# Fitting a minibinder to the surface of GfV-B16-ORF1

This site asks a binder to handle two kinds of chemistry at once. Tryptophan, methionine and isoleucine side chains offer nonpolar surface, but glutamates, lysines and an arginine share the site, and charged groups are costly to strip of water. The target is GfV-B16-ORF1, from Ichnoviriform, and the binder is a helical protein of 67 residues.

Target sequence, possibly one domain of the protein: MYCVVDVLGFKQSGEKFILKEFAMIIFDGETMKHWEFVVKPPYPFDNLLKEHQIMNLWMTRNVHGISWDSGTITHEESKPYIRKILKKARTIYVRGSEKKKWLQSVLGFSVHIVDLKKHECPSTMKLKELLGLTCAVDQYAMGFESAGENVKLIRRWMLQTNIIPESKENNCCRCPFSI

Starting binder: MSKEERRKKFDEFLEKYSEDERIFLQRMFDAWEEGNNAQLALLVEDSPDYLDYDAIVAFFALLDKLK

The predicted pose of the binder on its target:
């Protein structure tokens, strides 16, 4: 069983990542499950240093569209939930050393985490250009970044580059006319 | 603010960074000046390990003053 994980969020001083959106694909050898949720902020936006407020507002406006105040579960609820889901994974795939470090800090247990950036995985924005156009039916396909869509793009790239084996009936990220 | 004034303030900002950091920050500034926010976001996402996160935060703080 493997998982593909992506996260989006904000940053604060000391390179601390503040989770907003968590997404993953879990594959057990036969079935694929897709999970995503948005986490409430840990404190009011005004608690951030001004320079971090500036950068984080730019990120909301230009990158992911996720507001600071959004979310359905609390920061305190998210960590045990993520640990519960991922404790059975043999291998977890992420793209980026910062996302890997963050995930290691959240899990609190030893697990094999592969940073796909070291395997030359393109940025998720470039993956949208290369892969998303083949599955996009919306003329506005270059919208805001989503961790939920990113894990689908990353998994599709992993399949095409043989990082993971192809599964039977795995056509969810292709044109509906594909076999 | 004029293009020349923004460039001068950016050049002053660059003085405390290494040559490799300056090259990457210059690409980010060029993207911002062109209004190419998609390119700027890509550069931030794929920033090199030698460019400290605090430099990126300072860069956006500078841009806020220059707009």
């Amino acid at each position: 069983m493997y998982c593909v994980v992506d996260v989006l969020g904000f940053k604060q001083s000391g390179e601390k990542f503040i989770l907003k959106e968590f997404a993953m694909i879990i594959f057990d050898g036969e079935t694929m499950k897709h999970w995503e949720f948005v986490v409430k902020p840990p404190y009011p936006f005004d608690n951030l240093l001004k320079e971090h407020q500036i950068m984080n507002l730019w990120m909301t406006r230009n990158v992911h569209g996720i507001s600071w105040d959004s979310g359905t579960i609390t920061h305190e609820e998210s960590k045990p939930y993520i640990r519960k889901i991922l404790k059975k994974a043999r291998t977890i795939y992420v793209r980026g050393s910062e996302k890997k470090k963050w995930l290691q800090s959240v899990l609190g247990f030893s697990v094999h985490i592969v940073d796909l950036k070291k395997h030359e995985c393109p940025s998720t924005m470039k993956l949208k250009e290369l892969l998303g156009l083949t599955c996009a039916v919306d003329q506005y396909a270059m919208g805001f970044e989503s961790a939920g869509e990113n894990v689908k793009l990353i998994r599709r790239w992993m399949l095409q580059t043989n990082i993971i084996p192809e599964s039977k009936e795995n056509n969810c990220c292709r044109c509906p006319f594909s076999i | 603010m004029s293009k020349e004034e923004r460039r001068k303030k950016f050049d002053e900002f660059l003085e405390k960074y290494s040559e490799d950091e300056r090259i990457f920050l210059q690409r980010m500034f060029d993207a911002w000046e062109e209004g190419n926010n998609a390119q700027l976001a890509l550069l931030v996402e794929d920033s090199p390990d030698y460019l400290d996160y605090d430099a990126i935060v300072a860069f956006f703080a500078l841009l806020d003053k220059l707009k």

All structures and outcomes here are a structural model's predictions, plausible but never measured. Each step is compared with the parent sequence, the best design up to that point.

## Step 1: Y53S

Binder Y53, in helix 4, lies against target K11, E15, H52 and M55. Should the binder carry Y53S, its affinity is predicted to rise. The serine touches only E15, now with a backbone hydrogen bond. Elsewhere, binder D49 gains a salt bridge to target K117, while binder A41 leaves target W58 and M125. Removing the ring may let the binder settle differently. Y53S is carried forward.

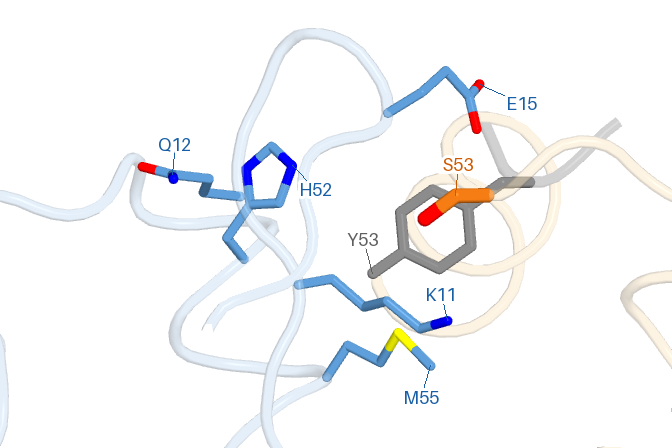
Y53S beside target K11, Q12, E15, H52 and M55, with the old side chain gray, the new one orange and target residues blue. These views use one predicted model apiece and draw its polar contacts as dashes; the description keeps to bonds found in a majority of the models.

## Step 2: P48R and V57S

The binder's loop residue P48 touches target E98, and its V57, in helix 4, meets target E51 and H52. P48R with V57S yields a binder expected to grip far less firmly than the parent sequence. The model cannot place it reliably, so there are no new contacts to read. Losing either the proline's stiffness or the valine's nonpolar surface could be responsible. Neither change is kept.

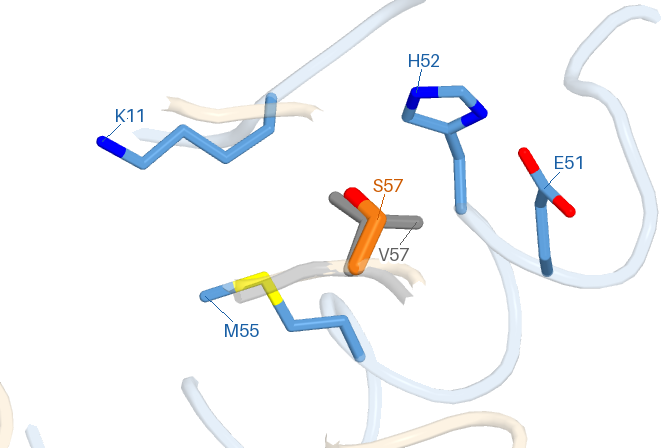
V57S, overlaid on the parent's pose, with target K11, E51, H52 and M55.

## Step 3: E45Y and D54E

Binder E45, in helix 3, hydrogen-bonds to target T124 near the like-charged E145. Binder D54, in helix 4, has a backbone hydrogen bond with target E15, another acid. Adding E45Y and D54E should make binding much weaker. No dependable arrangement emerges. The tyrosine may be too bulky, or the longer acid may worsen repulsion from E15. The parent sequence stands.

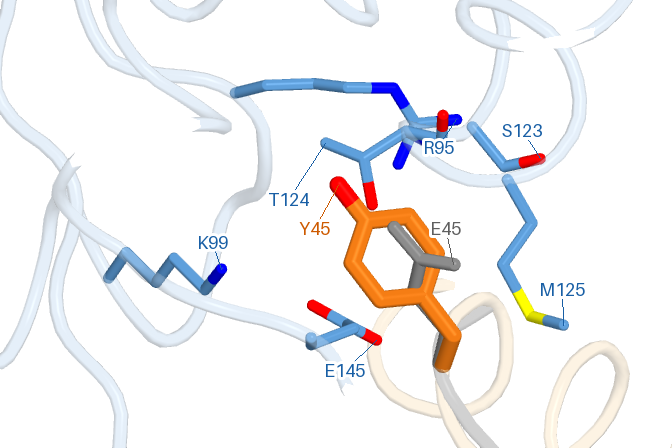
E45Y, overlaid on the parent's pose, with target R95, K99, S123, T124, M125 and E145.

## Step 4: D52Y and F60D

Binder D52 sits in a loop near target E15, while binder F60, in helix 4, rests on target M55 and W58. With D52Y and F60D, predicted affinity falls sharply, and the binder's position becomes uncertain. I suspect the cost of pushing a carboxylate against methionine and tryptophan, although the tyrosine could contribute too. Both changes are dropped.

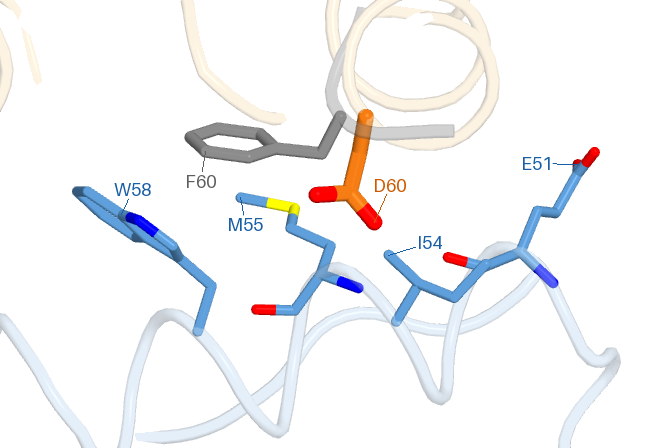
F60D, overlaid on the parent's pose, with target E51, I54, M55 and W58.

## Step 5: Q26K and I56K

Binder Q26, in helix 2, has no lasting contact with the target, and binder I56, in helix 4, touches target M55. Q26K with I56K yields a binder predicted to hold on more firmly. K26 stays unengaged, and K56 still meets M55, presumably through its methylene groups. Binder D46 and D52 now touch target S123 and E15, respectively, and binder S47 gains a backbone hydrogen bond with target K117. A better seated loop may explain the gain, but neither lysine can be credited alone. Both join the parent sequence.

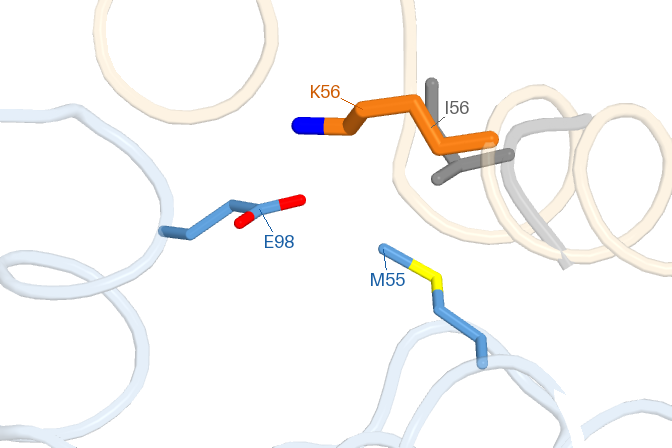
I56K with target M55 and E98.

## Step 6: D46H

The binder's loop residue D46 forms a salt bridge with target R95 and leans on target S123. Adding D46H should weaken binding greatly. The histidine keeps the S123 contact and adds a hydrogen bond to it, but the salt bridge disappears and the binder shifts. A mostly neutral ring is probably a poor substitute for a carboxylate facing arginine. D46 stays.

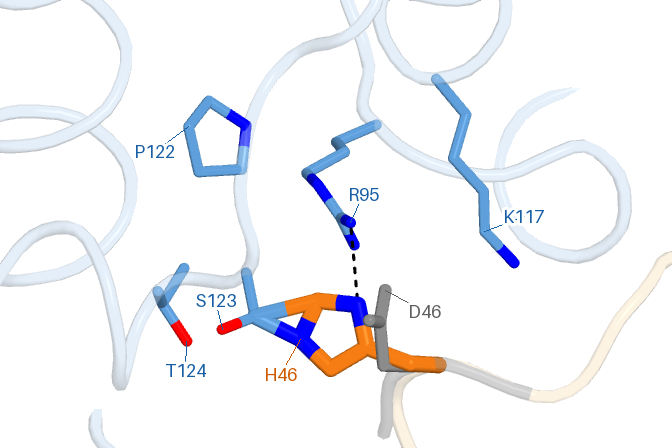
D46H with target R95, K117, P122, S123 and T124.

## Step 7: A61K

Binder A61, in helix 4, sits against target E51. Should the binder carry A61K, its computed affinity drops steeply. A lysine beside a glutamate looks attractive, yet the model finds no convincing way to dock this variant. There may be too little room for a long side chain. The alanine is retained.

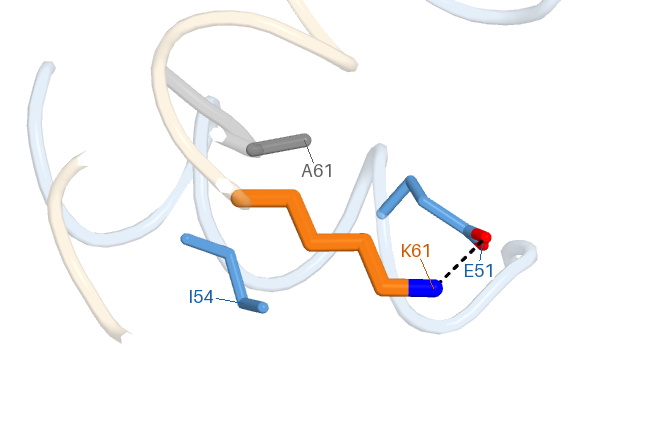
A61K with target E51 and I54.

## Step 8: S47T and A61M

Binder S47 makes the loop's backbone hydrogen bond with target K117, and binder A61 touches target E51. S47T with A61M yields a binder expected to grip less firmly than the parent sequence. Both contacts survive, but binder D52 no longer rests on target E15. Extra bulk at either position might nudge the loop out of place. Neither change goes forward.

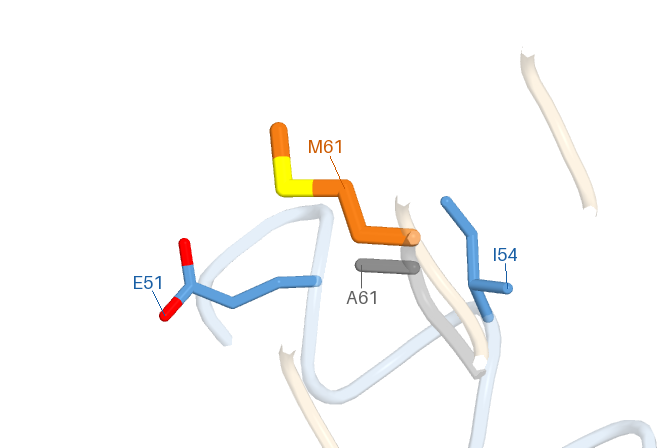
A61M with target E51 and I54.

## Step 9: L40E

Binder L40, in helix 3, lies against target W58. Adding L40E should make binding far weaker. The glutamate still reaches W58, but proximity says little about chemical fit: a carboxylate beside the indole probably sheds water without adequate compensation. The leucine remains.

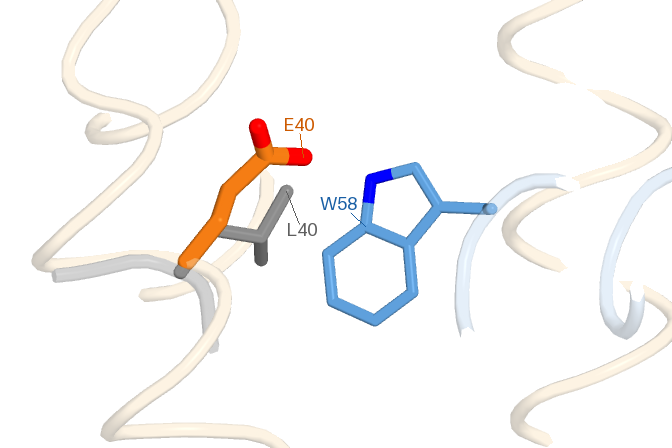
L40E with target W58.

## Step 10: V57E and F60W

Binder V57 is by now in contact with target E51, H52 and M55, and binder F60 with target M55 and W58. If the binder carries V57E and F60W, predicted affinity falls a long way, and no trustworthy complex is found. An acid near target E51 and an oversized ring near target W58 are both plausible causes. The parent sequence is unchanged.

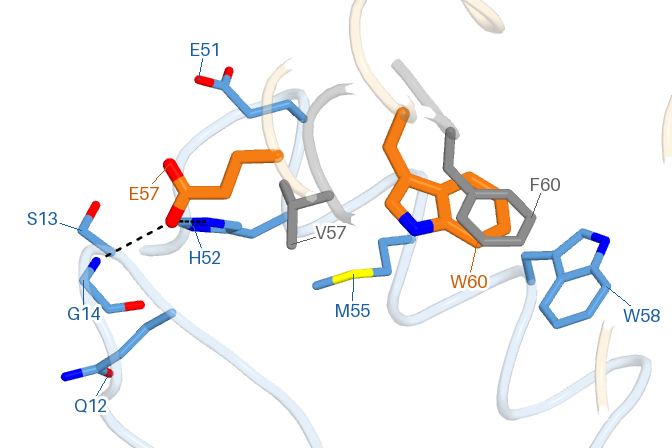
V57E and F60W with target Q12, S13, G14, E51, H52, M55 and W58.

## Step 11: L40F

L40F puts an aromatic ring in place of the binder leucine that touches target W58. It yields a binder with a much looser predicted grip. The phenylalanine also touches W58, so the contacts do not explain the loss. Since glutamate fared badly too, leucine's shape may matter along with its nonpolar character. L40 is kept.

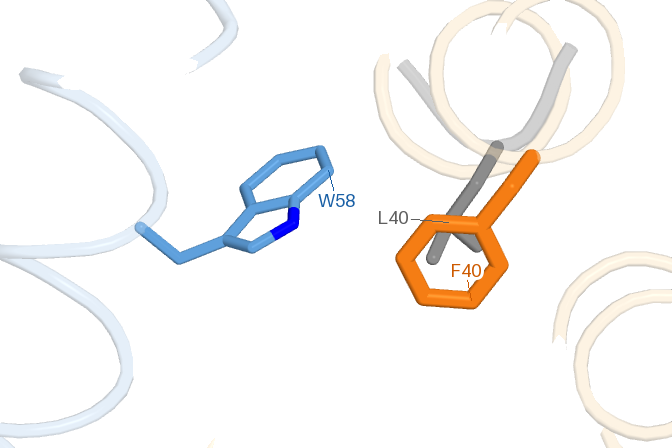
L40F with target W58.

## Step 12: D64N

Binder D64, toward the end of helix 4, touches target I54. Adding D64N should leave binding about the same. The asparagine makes the same contact with nearly the same shape, which suggests that the charge contributes little. The parent sequence keeps D64.

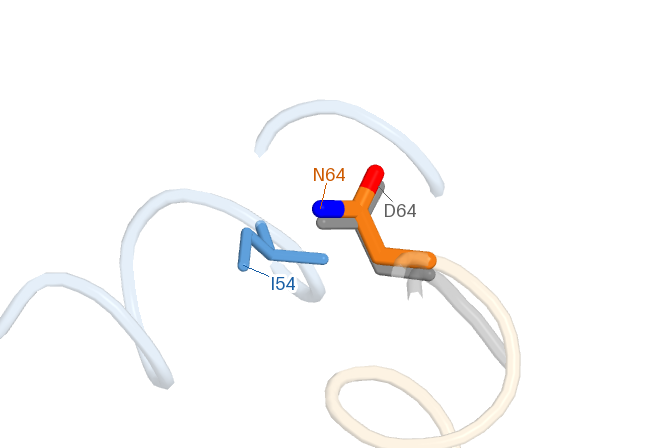
D64N with target I54.

## Step 13: A61E

A61E replaces the binder's small methyl group next to target E51 with an acidic side chain. With this change, affinity is predicted to fall markedly. The glutamate still touches E51, bringing two negative charges together. Repulsion probably contributes, but lysine also lost ground here, as did methionine in a pair, so limited space is the broader explanation I would offer. A61 stays.

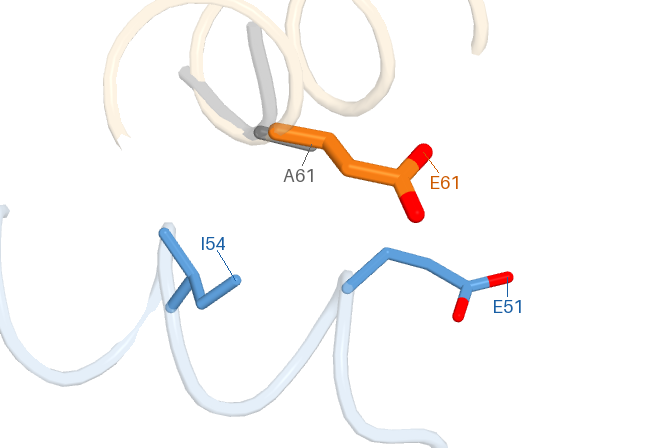
A61E with target E51 and I54.

## Step 14: D52T and L63V

Binder D52 rests against target E15 despite their shared charge, while binder L63, in helix 4, makes no consistent target contact. D52T with L63V yields a binder expected to grip more firmly than the parent sequence. The threonine keeps the E15 contact and adds a hydrogen bond, and the valine remains unengaged. Trading a repelling acid for a hydrogen-bond donor is the likelier cause, though an indirect effect of L63V cannot be excluded. Both are carried forward.

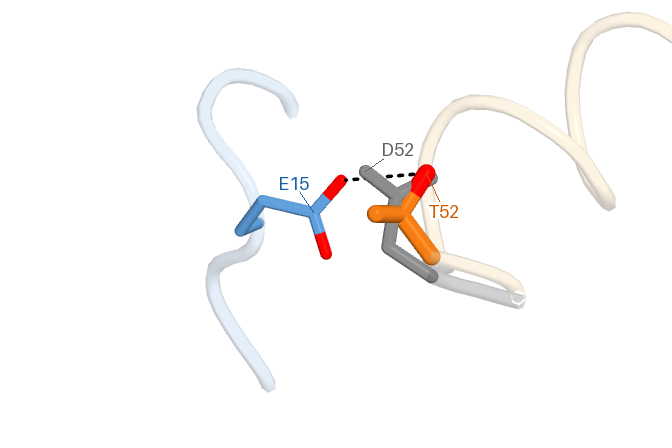
D52T with target E15.

## Step 15: D64H

D64H places a ring where the binder's aspartate meets target I54. Adding it should make little difference to binding. Histidine touches I54 just as aspartate and asparagine do, so this position seems tolerant, perhaps because it is partly exposed to water. D64 is left in place.

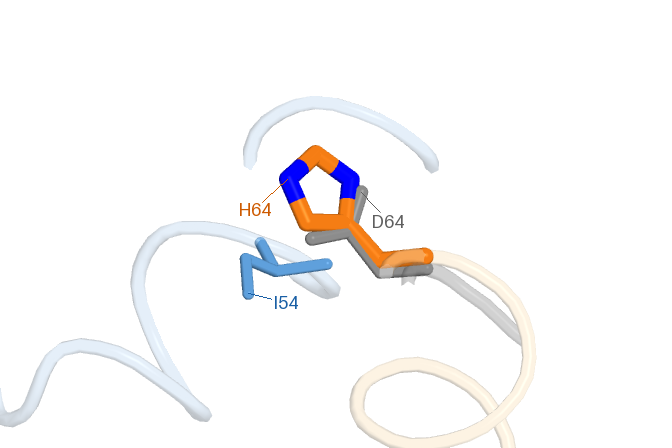
D64H with target I54.

## Step 16: F60I

Binder F60 sets its ring against target M55 and W58. Should the binder carry F60I, its modelled affinity rises. Isoleucine retains both partners, although binder N37 stops packing against target N62, and binder K56 against target M55. The contacts alone do not account for the gain. A compact nonpolar side chain may simply fit better, which agrees with the poor showing of the pairs containing aspartate or tryptophan here. F60I enters the parent sequence.

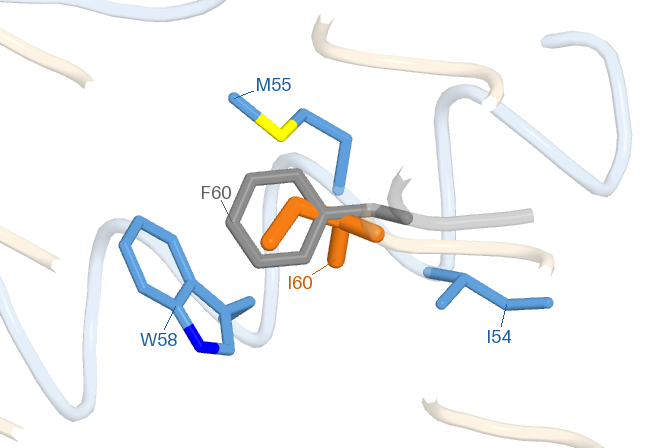
F60I with target I54, M55 and W58.

## Step 17: L40Y and S47L

Binder L40 contacts target W58, and binder S47 has its backbone hydrogen bond with target K117. L40Y with S47L yields a binder predicted to hold far less firmly. Both interactions persist, while binder K56 regains target M55 and binder S53 loses its packing against target E15. The earlier L40F result makes the aromatic ring my main suspect, but S47L may share the cost. Both are set aside.

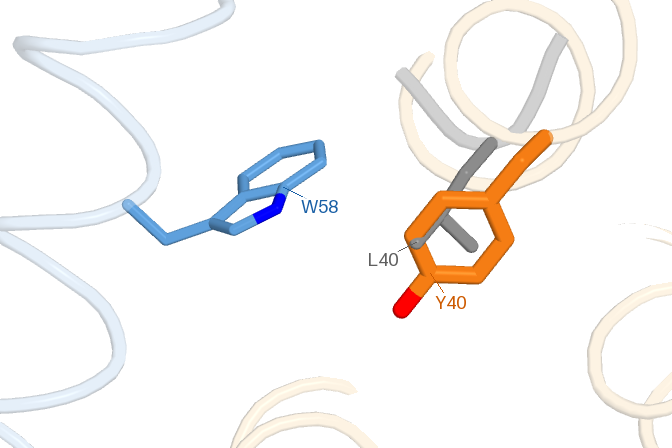
L40Y with target W58.

## Step 18: D46F and V57L

Binder D46 now forms salt bridges with target R95 and K117 and touches target S123. Binder V57 nestles among target K11, E51, H52 and M55. Adding D46F and V57L should make binding much weaker. The binder docks differently, with its F46 against target F17, E98 and W102, and its L57 against target E51, I54 and M55. The new packing probably fails to repay the lost salt bridges, echoing D46H, though the larger leucine may also interfere. Neither change is kept.

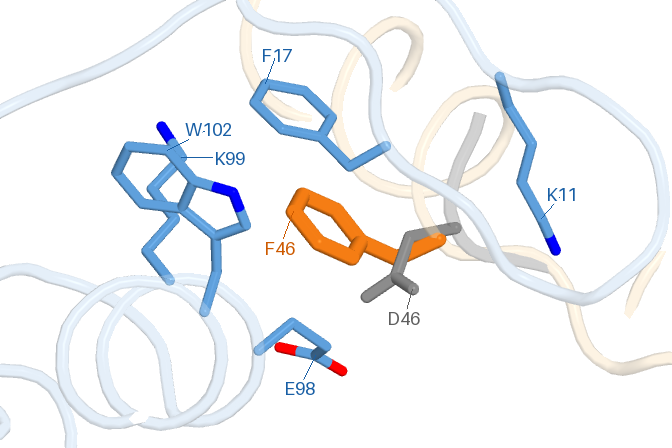
D46F, with the parent binder overlaid on the new pose, among target K11, F17, E98, K99 and W102.

## What this target wants from a binder

The best design is the one from step 16, which carries Q26K, D52T, Y53S, I56K, F60I and L63V. It is predicted to bind far better than the starting binder, and its interface is modelled with confidence.

Final binder: MSKEERRKKFDEFLEKYSEDERIFLKRMFDAWEEGNNAQLALLVEDSPDYLTSDAKVAFIALVDKLK

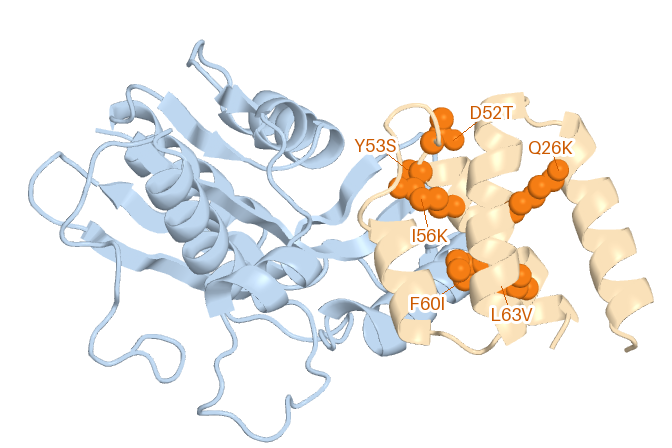
The whole final complex, with the target pale blue, the binder pale orange and side chains that differ from the start as orange spheres.

The predictions favor modestly sized aliphatic side chains against the target's helical surface. Binder L40 and V44 meet target W58, binder I60 spans target M55 and W58, and binder V57 sits among target K11, E51, H52 and M55. Single changes support leucine at 40 and isoleucine at 60 over phenylalanine, and alanine at 61 over long charged residues. The case for valine at 57 is less direct, since it was only replaced alongside other changes.

Around the binder's loop, the predictions favor matched polar groups. An aspartate at 46 pairs with target R95 and K117, while binder S47 and D49 hydrogen-bond with target K117 and S97, respectively. Near target E15, small neutral residues appear to suit binder positions 52 and 53, with the cleaner evidence for serine at 53. Binder position 64 accepts aspartate, asparagine or histidine about equally. Some like charges remain close in the final model, binder D54 to target E15 and binder K56 to target K11.

The predictions argue against removing the binder's acid at 46, placing an acid or an aromatic ring at 40, and lengthening the side chain at 61. More tentatively, they also disfavor polar residues at 57 and an acid or a very large ring at 60.